The binder, an antibody Fv, covers a surface of strands and an adjoining loop on a DUF6566 domain-containing protein from Pseudomonas. Its light chain lies mainly over the strands, and its heavy chain over the loop. All structures and effects on binding described here are computed, with no assay behind them.

Target sequence: MRSRSEQHTVMDDYKGYDIAVRITGPTDKDAGKGFTATISISKNGEEVFPTFKESDTSHRTDDEAVQAGITIARQEIDKLD

Starting binder: VH: DVQLQESGPSLVKPSQTLSLTCSVTGDSVTKAIWSWIRKFPGNRLEYMGYVTPEGDTFYNPSLKSRISITRDTSKNQYYLDLNSVTTEDTATYYCANYSGSYWGQGTLVTVSA VL: DIVLTQSPATLSVTPGNSVSLSCRASQSVDGELHWYQQKSHESPRLLIKFANELISGIPSRFSGSGSGTDFTLSINSVETEDFGMYFCQQVGSKPFTFGGGTKLEIK

Folding the sequences together gives this model.
Amino acid sequence: MRSRSEQHTVMDDYKGYDIAVRITGPTDKDAGKGFTATISISKNGEEVFPTFKESDTSHRTDDEAVQAGITIARQEIDKLD
Amino acid sequence: DVQLQESGPSLVKPSQTLSLTCSVTGDSVTKAIWSWIRKFPGNRLEYMGYVTPEGDTFYNPSLKSRISITRDTSKNQYYLDLNSVTTEDTATYYCANYSGSYWGQGTLVTVSA
Amino acid sequence: DIVLTQSPATLSVTPGNSVSLSCRASQSVDGELHWYQQKSHESPRLLIKFANELISGIPSRFSGSGSGTDFTLSINSVETEDFGMYFCQQVGSKPFTFGGGTKLEIK
């Protein structure tokens, strides 16, 4: 029985930016099924960075995908200095 | 309280450049991602591209040799230039923010000899 | 390019009844799908972002569901102001693309 992909969102607040990490998974496409993250970064209610996916990476657990997404988002925010 | 308004010509001849202005009030043109979208006769919508706060652009590959999106921060405006138009570029042109929560009223541009 | 197929093309409904509008993507867009309403002579109005997030100020009779390739916009107890065109937009893969629309009309 194949499972359907599900999505949920985890919010983070960093240096005055709002980070939304949308987690999708587990996928049905790959033998190793995993979770991927899509990241939005906003300030004052407006997206200020184009939405992006954590490409070429899937994680075994939801929590790992969340932490990876937050880490990458915070790194992108740090580059805006 | 953000408002967007398109302005520019309503009639453009084939082979010319279509140039439109979006005037932004209630937000800074450098503090968000701003887009152009067009709607053809027959209810087909096409996402044309965007410009980021850093000035980076994305253009729909179907248009990238012809399209340019630029900004003027002193006027709080951003612009669409579409080169070498044909009658197939006849559409209503909209400016909008990236998320799609704010749209201009739209301006119909007809390309005709 | 990801093709979004909306069905039905036209949906006739008596006010007070509930409807569901379909948007199907040619490949997965995860949850990266928006829903818009557009009435005659108006600009598109964002209703739902990211498949299921209702936009502030939109009536709660609107809701969205789905992920991957199959998405649904539901309108409970349709009101006369709801008639018009509905478009889905995927933002999961560039270039972003729109569906062909569903016209919601009075029966």
């Amino acid at each position: 029985m194949r499972s359907r992909s599900e999505q949920h969102t985890v919010m983070d607040d960093y240096k005055g930016y709002d980070i939304a990490v949308r987690i999708t998974g587990p996928t049905d496409k790959d033998a190793g099924k995993g979770f991927t993250a899509t990241i939005s970064i906003s300030k004052n209610g407006e997206e200020v960075f184009p939405t992006f996916k954590e490409s070429d990476t899937s994680h075994r657990t939801d929590d790992e995908a969340v932490q990876a997404g937050i880490t990458i988002a915070r790194q992108e925010i740090d580059k805006l200095d | 309280d953000v408002q967007l308004q398109e302005s520019g010509p309503s009639l453009v001849k084939p082979s010319q450049t279509l140039s439109l202005t979006c005037s932004v009030t209630g937000d800074s043109v450098t503090k968000a991602i701003w887009s152009w979208i067009r709607k053809f006769p027959g209810n087909r919508l096409e996402y044309m591209g965007y410009v980021t706060p850093e000035g980076d652009t994305f253009y729909n590959p179907s248009l990238k040799s012809r399209i340019s999106i630029t900004r003027d921060t002193s006027k709080n405006q951003y612009y669409l230039d579409l080169n070498s138009v044909t009658t197939e570029d006849t559409a209503t042109y909209y400016c909008a923010n990236y998320s799609g929560s704010y749209w201009g009223q739209g301006t119909l541009v007809t390309v005709s000899a | 390019d990801i093709v979004l197929t909306q069905s039905p093309a036209t949906l006739s409904v008596t006010p007070g009844n509930s409807v569901s509008l379909s948007c199907r993507a040619s490949q997965s867009v995860d949850g990266e799908l928006h829903w818009y309403q557009q009435k005659s002579h108006e600009s598109p109005r964002l209703l739902i972002k990211f498949a299921n997030e209702l936009i502030s100020g939109i009536p709660s009779r609107f809701s969205g569901s789905g992920s991957g390739t199959d998405f649904t916009l539901s309108i409970n107890s349709v009101e006369t102001e709801d008639f018009g065109m509905y478009f889905c937009q995927q933002v999961g893969s560039k270039p972003f693309t729109f569906g062909g629309g569903t016209k919601l009309e009075i029966k």

Residues are numbered sequentially along each chain, without an antibody numbering scheme. Each candidate is built on, and compared with, the baseline, meaning the best design so far.

## Candidate 1: heavy-chain S101R

Heavy-chain S101R, compared with the baseline, produces much looser predicted binding. S101, in CDR-H3, has no lasting contact with the target, and with arginine there the complex cannot be modelled reliably. The contacts do not explain the loss.

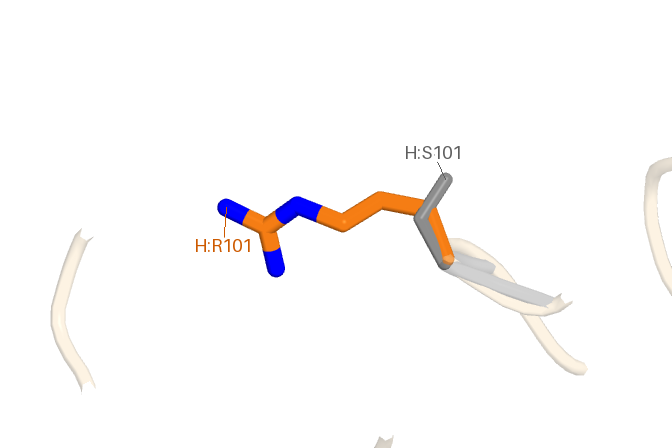
Heavy-chain S101R overlaid on the baseline pose, with the old side chain gray and the new one orange; target residues, blue in the close-ups, are too distant to appear. In every panel, a dashed line is a polar contact in that particular model; the text goes by what most predictions agree on, which may be fewer bonds.

## Candidate 2: light-chain D30N

Should the binder carry light-chain D30N, its predicted affinity falls steeply. D30, in CDR-L1, rests against target T24 and forms a salt bridge with target K53. Asparagine keeps the shape but removes the charge, and no dependable binding arrangement emerges, which suggests that the charge matters.

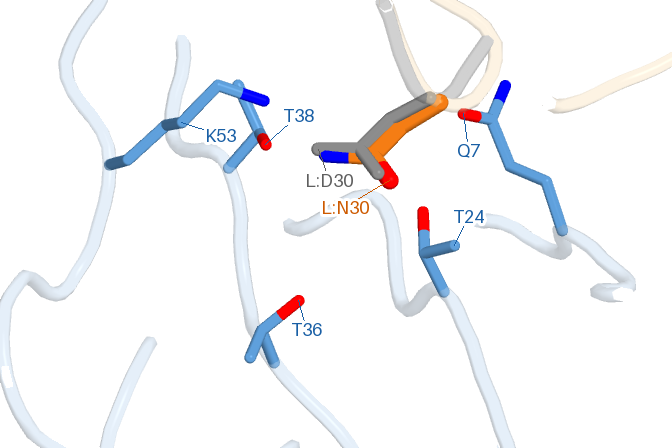
Light-chain D30N overlaid on the baseline pose, near target T24, T36 and K53.

## Candidate 3: heavy-chain Y102S

If heavy-chain Y102S is made, the binder is expected to bind about equally well. This CDR-H3 tyrosine only grazes target E46, and serine makes no persistent contact. The ring apparently contributes little in this baseline.

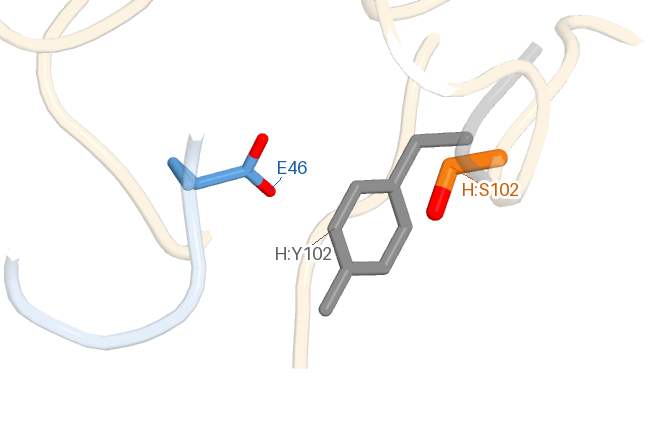
Heavy-chain Y102S beside target E46.

## Candidate 4: light-chain F50D

Light-chain F50D produces far looser predicted binding than the baseline. F50, in CDR-L2, lies against target R22; with aspartate, the binder's placement becomes uncertain. An acid might seem a natural partner for arginine, but it probably cannot replace the broad face of the ring.

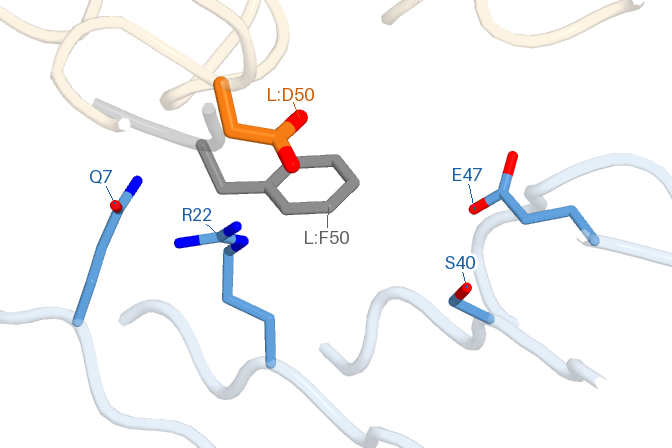
Light-chain F50D with target Q7, R22, S40 and E47.

## Candidate 5: light-chain G92D

With light-chain G92D, predicted affinity rises. The CDR-L3 glycine only brushes target K53, whereas aspartate forms a salt bridge with it. The lysine now has a second acidic partner alongside light-chain D30, a plausible source of the gain. Heavy-chain Y98 also settles against target T51. This candidate becomes the baseline.

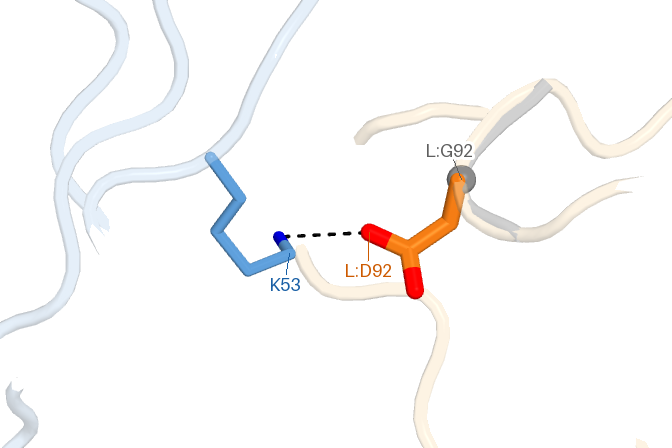
Light-chain G92D beside target K53.

## Candidate 6: heavy-chain T52L and P53M

If heavy-chain T52L and P53M are made together, the binder is predicted to bind much worse. In CDR-H2, T52 touches target P50 and P53 just reaches target V48. With both enlarged, no reliable complex is found. Crowding is possible, but neither replacement can be singled out.

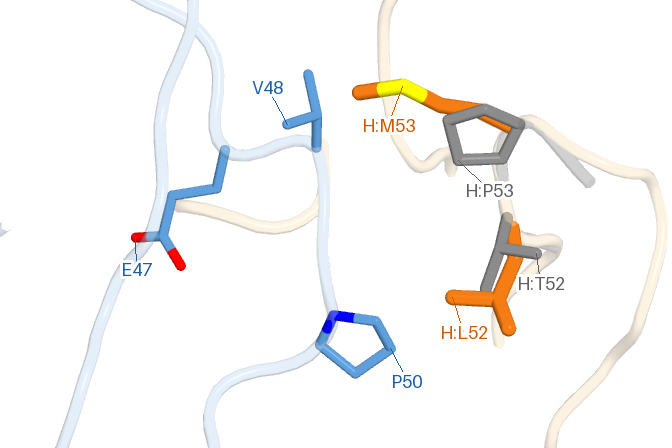
Heavy-chain T52L and P53M overlaid on the baseline pose, near target E47, V48 and P50.

## Candidate 7: light-chain G31D and E32D

Light-chain G31D and E32D together produce much looser modelled binding. In CDR-L1, G31 skims target Q7 and T24, while E32 forms a salt bridge with target R22 and contacts target T38. The pair adds a side chain at one position and shortens the next, and the binder has no well-defined placement. Either change could be responsible.

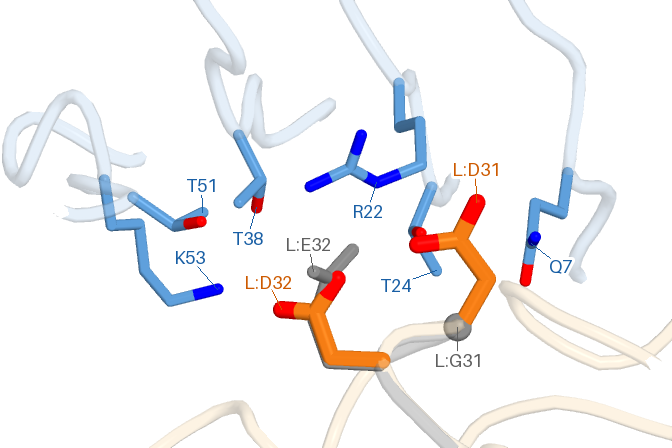
Light-chain G31D and E32D overlaid on the baseline pose, near target Q7, R22, T24 and T38.

## Candidate 8: light-chain D30E

Should the binder carry light-chain D30E, its expected affinity falls. Glutamate keeps the aspartate's contact with target T24 and its hydrogen bond to target T36, but loses the salt bridge with target K53. Taken with D30N, this suggests that the position needs both the charge and the shorter reach.

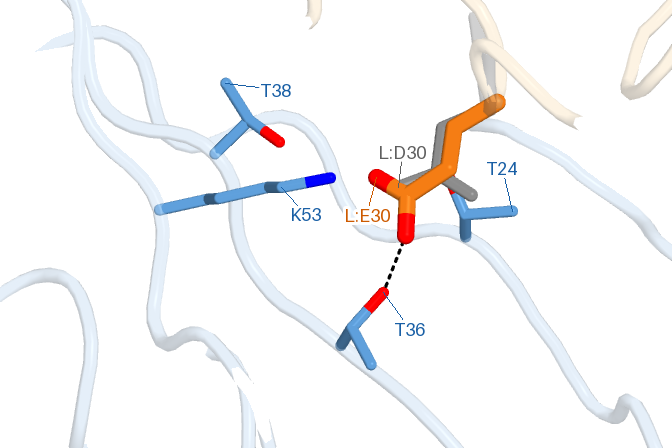
Light-chain D30E with target T24, T36, T38 and K53.

## Candidate 9: heavy-chain Y50F and light-chain F50Y

If heavy-chain Y50F and light-chain F50Y are made, the binder is expected to bind far worse. The heavy-chain ring, which meets target P50, loses a hydroxyl, and the light-chain ring, which meets target R22, gains one. Modest as these changes look, the complex becomes uncertain, and their effects cannot be separated.

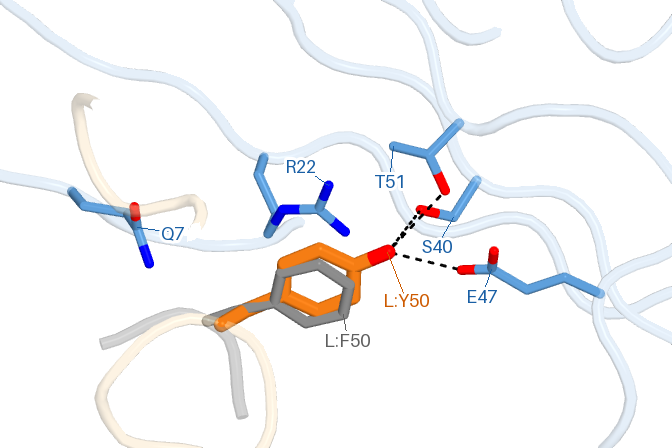
Light-chain F50Y with target Q7, R22, S40 and E47.

## Candidate 10: heavy-chain S101N and light-chain K94L

Heavy-chain S101N with light-chain K94L produces roughly equivalent predicted binding. Neither serine nor asparagine at heavy-chain 101 engages the target. In CDR-L3, leucine gives up the lysine's glancing contact with target P50, which seems to matter little. The baseline stays.

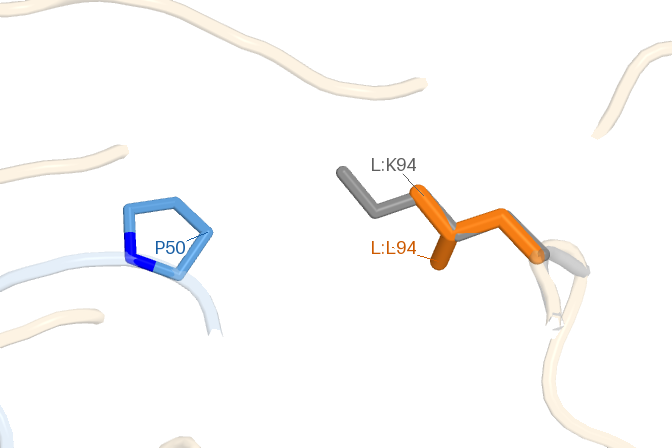
Light-chain K94L beside target P50.

## Candidate 11: heavy-chain I33T and Y98W

With heavy-chain I33T and Y98W, predicted affinity falls. I33, in CDR-H1, spans target E47, V48, F49 and P50; threonine keeps the P50 contact and hydrogen-bonds to the V48 backbone. Y98, in CDR-H3, lies against target E47, P50 and T51 and hydrogen-bonds to T51. Tryptophan keeps E47 and P50 and adds a hydrogen bond to E47, but loses T51.

Nearby, heavy-chain A32 leaves target E46, heavy-chain P53 and E54 meet target F49, and E54 approaches the like-charged target E76. The new contacts apparently fail to repay the losses, though neither replacement can be blamed alone.

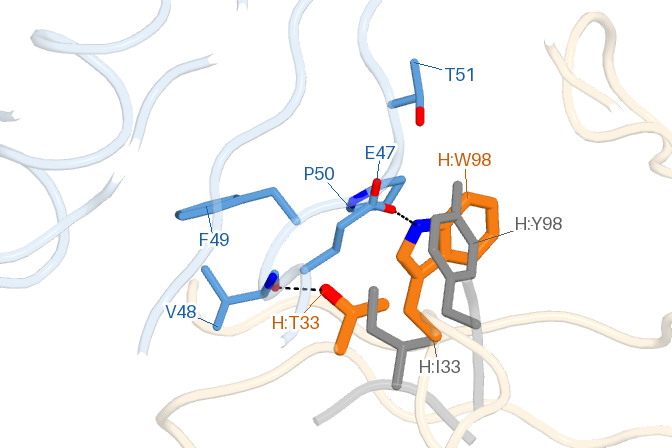
Heavy-chain I33T and Y98W along target E47 to T51.

## Candidate 12: heavy-chain S101R

If heavy-chain S101R is made on the baseline that now includes light-chain G92D, the binder is predicted to bind about equally well. Arginine, like serine, finds no stable partner, and heavy-chain Y98 loses its close fit against target T51. The contrast with candidate 1 suggests a dependence on background that the contacts leave unexplained.

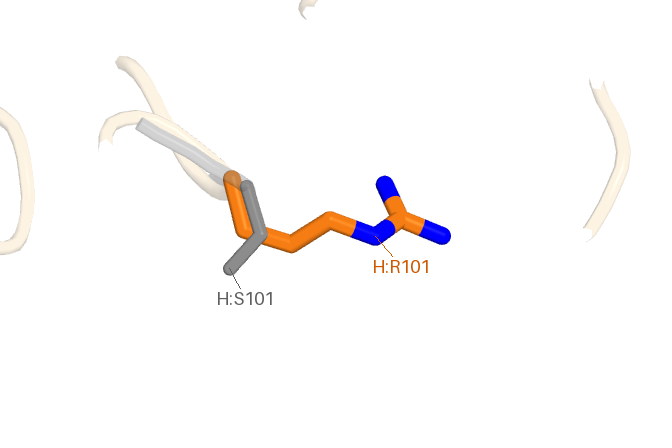
Heavy-chain S101R, with no target residue near enough to draw.

## Candidate 13: light-chain E32D

Light-chain E32D alone produces far looser predicted binding. Glutamate reaches target R22 and T38, but with aspartate the binder has no trustworthy placement. The charge is unchanged, so the shorter side chain probably fails to span the gap. This replacement would suffice to account for candidate 7.

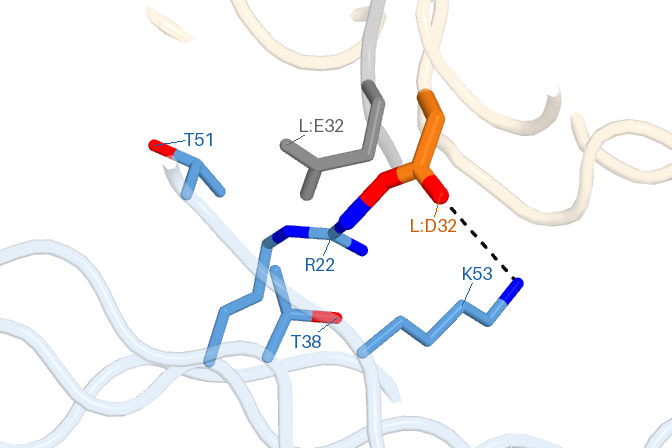
Light-chain E32D with target R22, T38, T51 and K53.

## Candidate 14: heavy-chain Y98D

Should the binder carry heavy-chain Y98D, its modelled affinity falls sharply. Tyrosine covers target E47, P50 and T51 and hydrogen-bonds to T51; with aspartate, no reliable arrangement is found. Losing the ring and placing an acid near E47 are both likely costs.

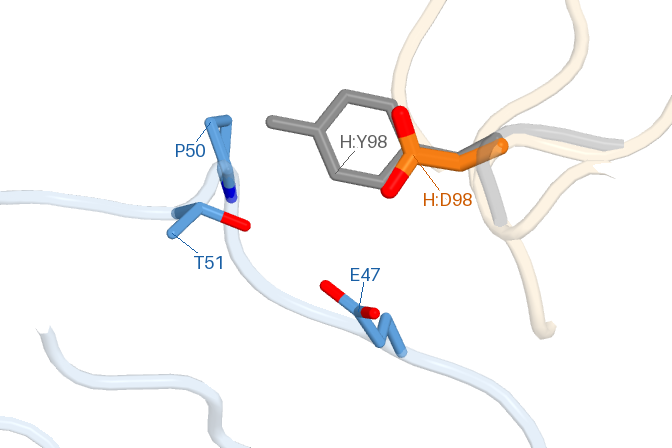
Heavy-chain Y98D overlaid on the baseline pose, near target E47, P50 and T51.

## Candidate 15: light-chain G31F

If light-chain G31F is made, the binder is expected to bind much worse. Phenylalanine presses against target Q7 and T24, which glycine only skims, so more contact need not help. The contacts do not explain the loss; CDR-L1 may need the small size or backbone freedom of glycine.

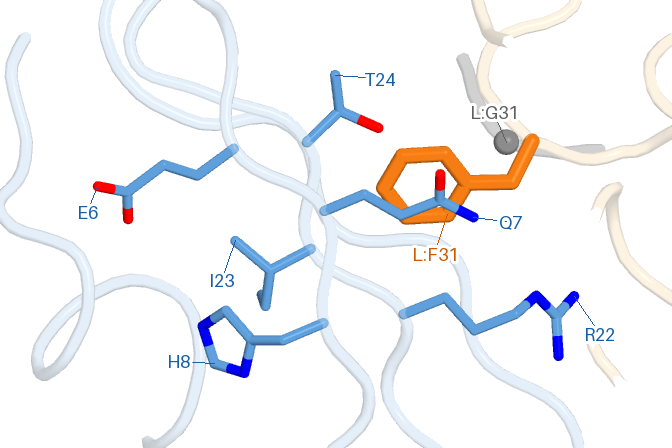
Light-chain G31F with target Q7, R22 and T24.

## Candidate 16: heavy-chain P53V

Heavy-chain P53V produces tighter predicted binding than the baseline. Valine turns proline's marginal contact with target V48 into a close fit, although heavy-chain Y98 eases away from target T51. A compact hydrophobic side chain seems to suit this nonpolar neighbor. The candidate becomes the baseline.

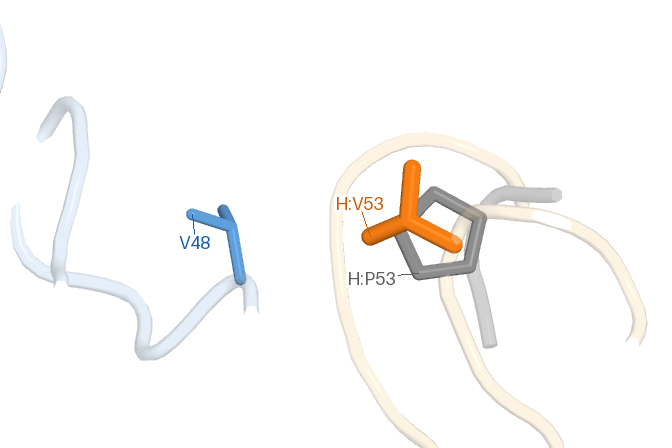
Heavy-chain P53V beside target V48.

## Candidate 17: light-chain D92I

With light-chain D92I, predicted affinity falls. Isoleucine cannot form the salt bridge with target K53 and, like the original glycine, scarcely reaches it. This supports charge, rather than bulk, as the benefit of D92.

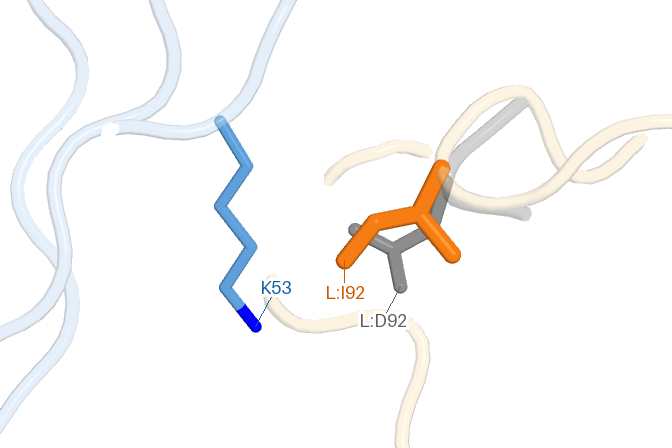
Light-chain D92I beside target K53.

## Candidate 18: heavy-chain W34R and S101R

If heavy-chain W34R and S101R are made together, the binder is predicted to bind better, and both are kept. Position 34, in CDR-H1, has no lasting target contact before or after. R101, unlike serine, forms a salt bridge with target E46, lies against target G45 and hydrogen-bonds to the backbone of target N44 and G45.

Heavy-chain N97 closes on E46, heavy-chain S99 hydrogen-bonds to it, and the like-charged heavy-chain D27 is no longer near it. Heavy-chain I33 gains contact with target E47 and loses target V48. Since S101R alone does not help earlier baselines, R34 or V53 may help position the arginine, but the credit cannot be divided.

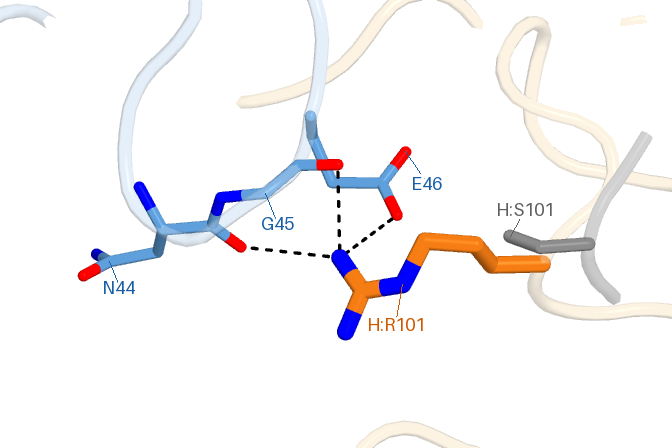
Heavy-chain S101R with target N44, G45 and E46.

## The resulting design

The best design carries light-chain G92D and heavy-chain W34R, P53V and S101R. It is predicted to bind far better than the starting binder, with a confidently modelled interface.

Final binder: VH: DVQLQESGPSLVKPSQTLSLTCSVTGDSVTKAIRSWIRKFPGNRLEYMGYVTVEGDTFYNPSLKSRISITRDTSKNQYYLDLNSVTTEDTATYYCANYSGRYWGQGTLVTVSA VL: DIVLTQSPATLSVTPGNSVSLSCRASQSVDGELHWYQQKSHESPRLLIKFANELISGIPSRFSGSGSGTDFTLSINSVETEDFGMYFCQQVDSKPFTFGGGTKLEIK

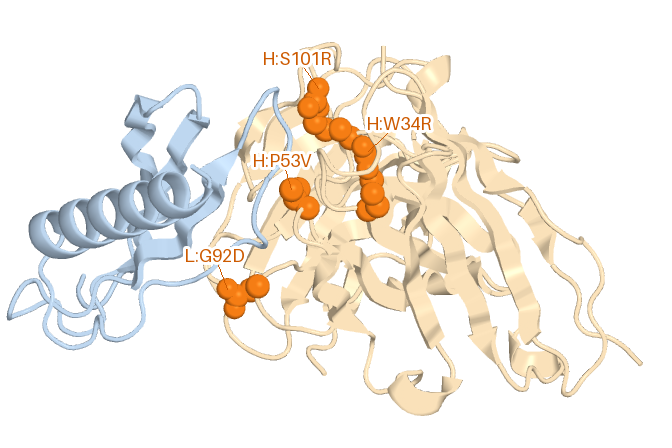
The final complex, with the target pale blue, the binder pale orange and the side chains that differ from the start as orange spheres.

## What the target asks of a binder

On the light chain, the predictions favor acids of the right length: aspartates at 30 and 92 for target K53, and glutamate at 32 for target R22. They also favor phenylalanine at 50 against R22, and glycine at 31.

On the heavy chain, they favor a close fit along target E47 to T51, supplied by I33, Y50, T52, V53 and Y98, although only the last two positions are tested singly. Target E46 is met by the polar N97 and S99 and by R101, which is favored only in the design that also carries R34 and V53.

The predictions argue against neutralizing or resizing the light-chain acids, putting a bulky ring at light-chain 31, or exchanging the rings at light-chain 50 and heavy-chain 98 for aspartate.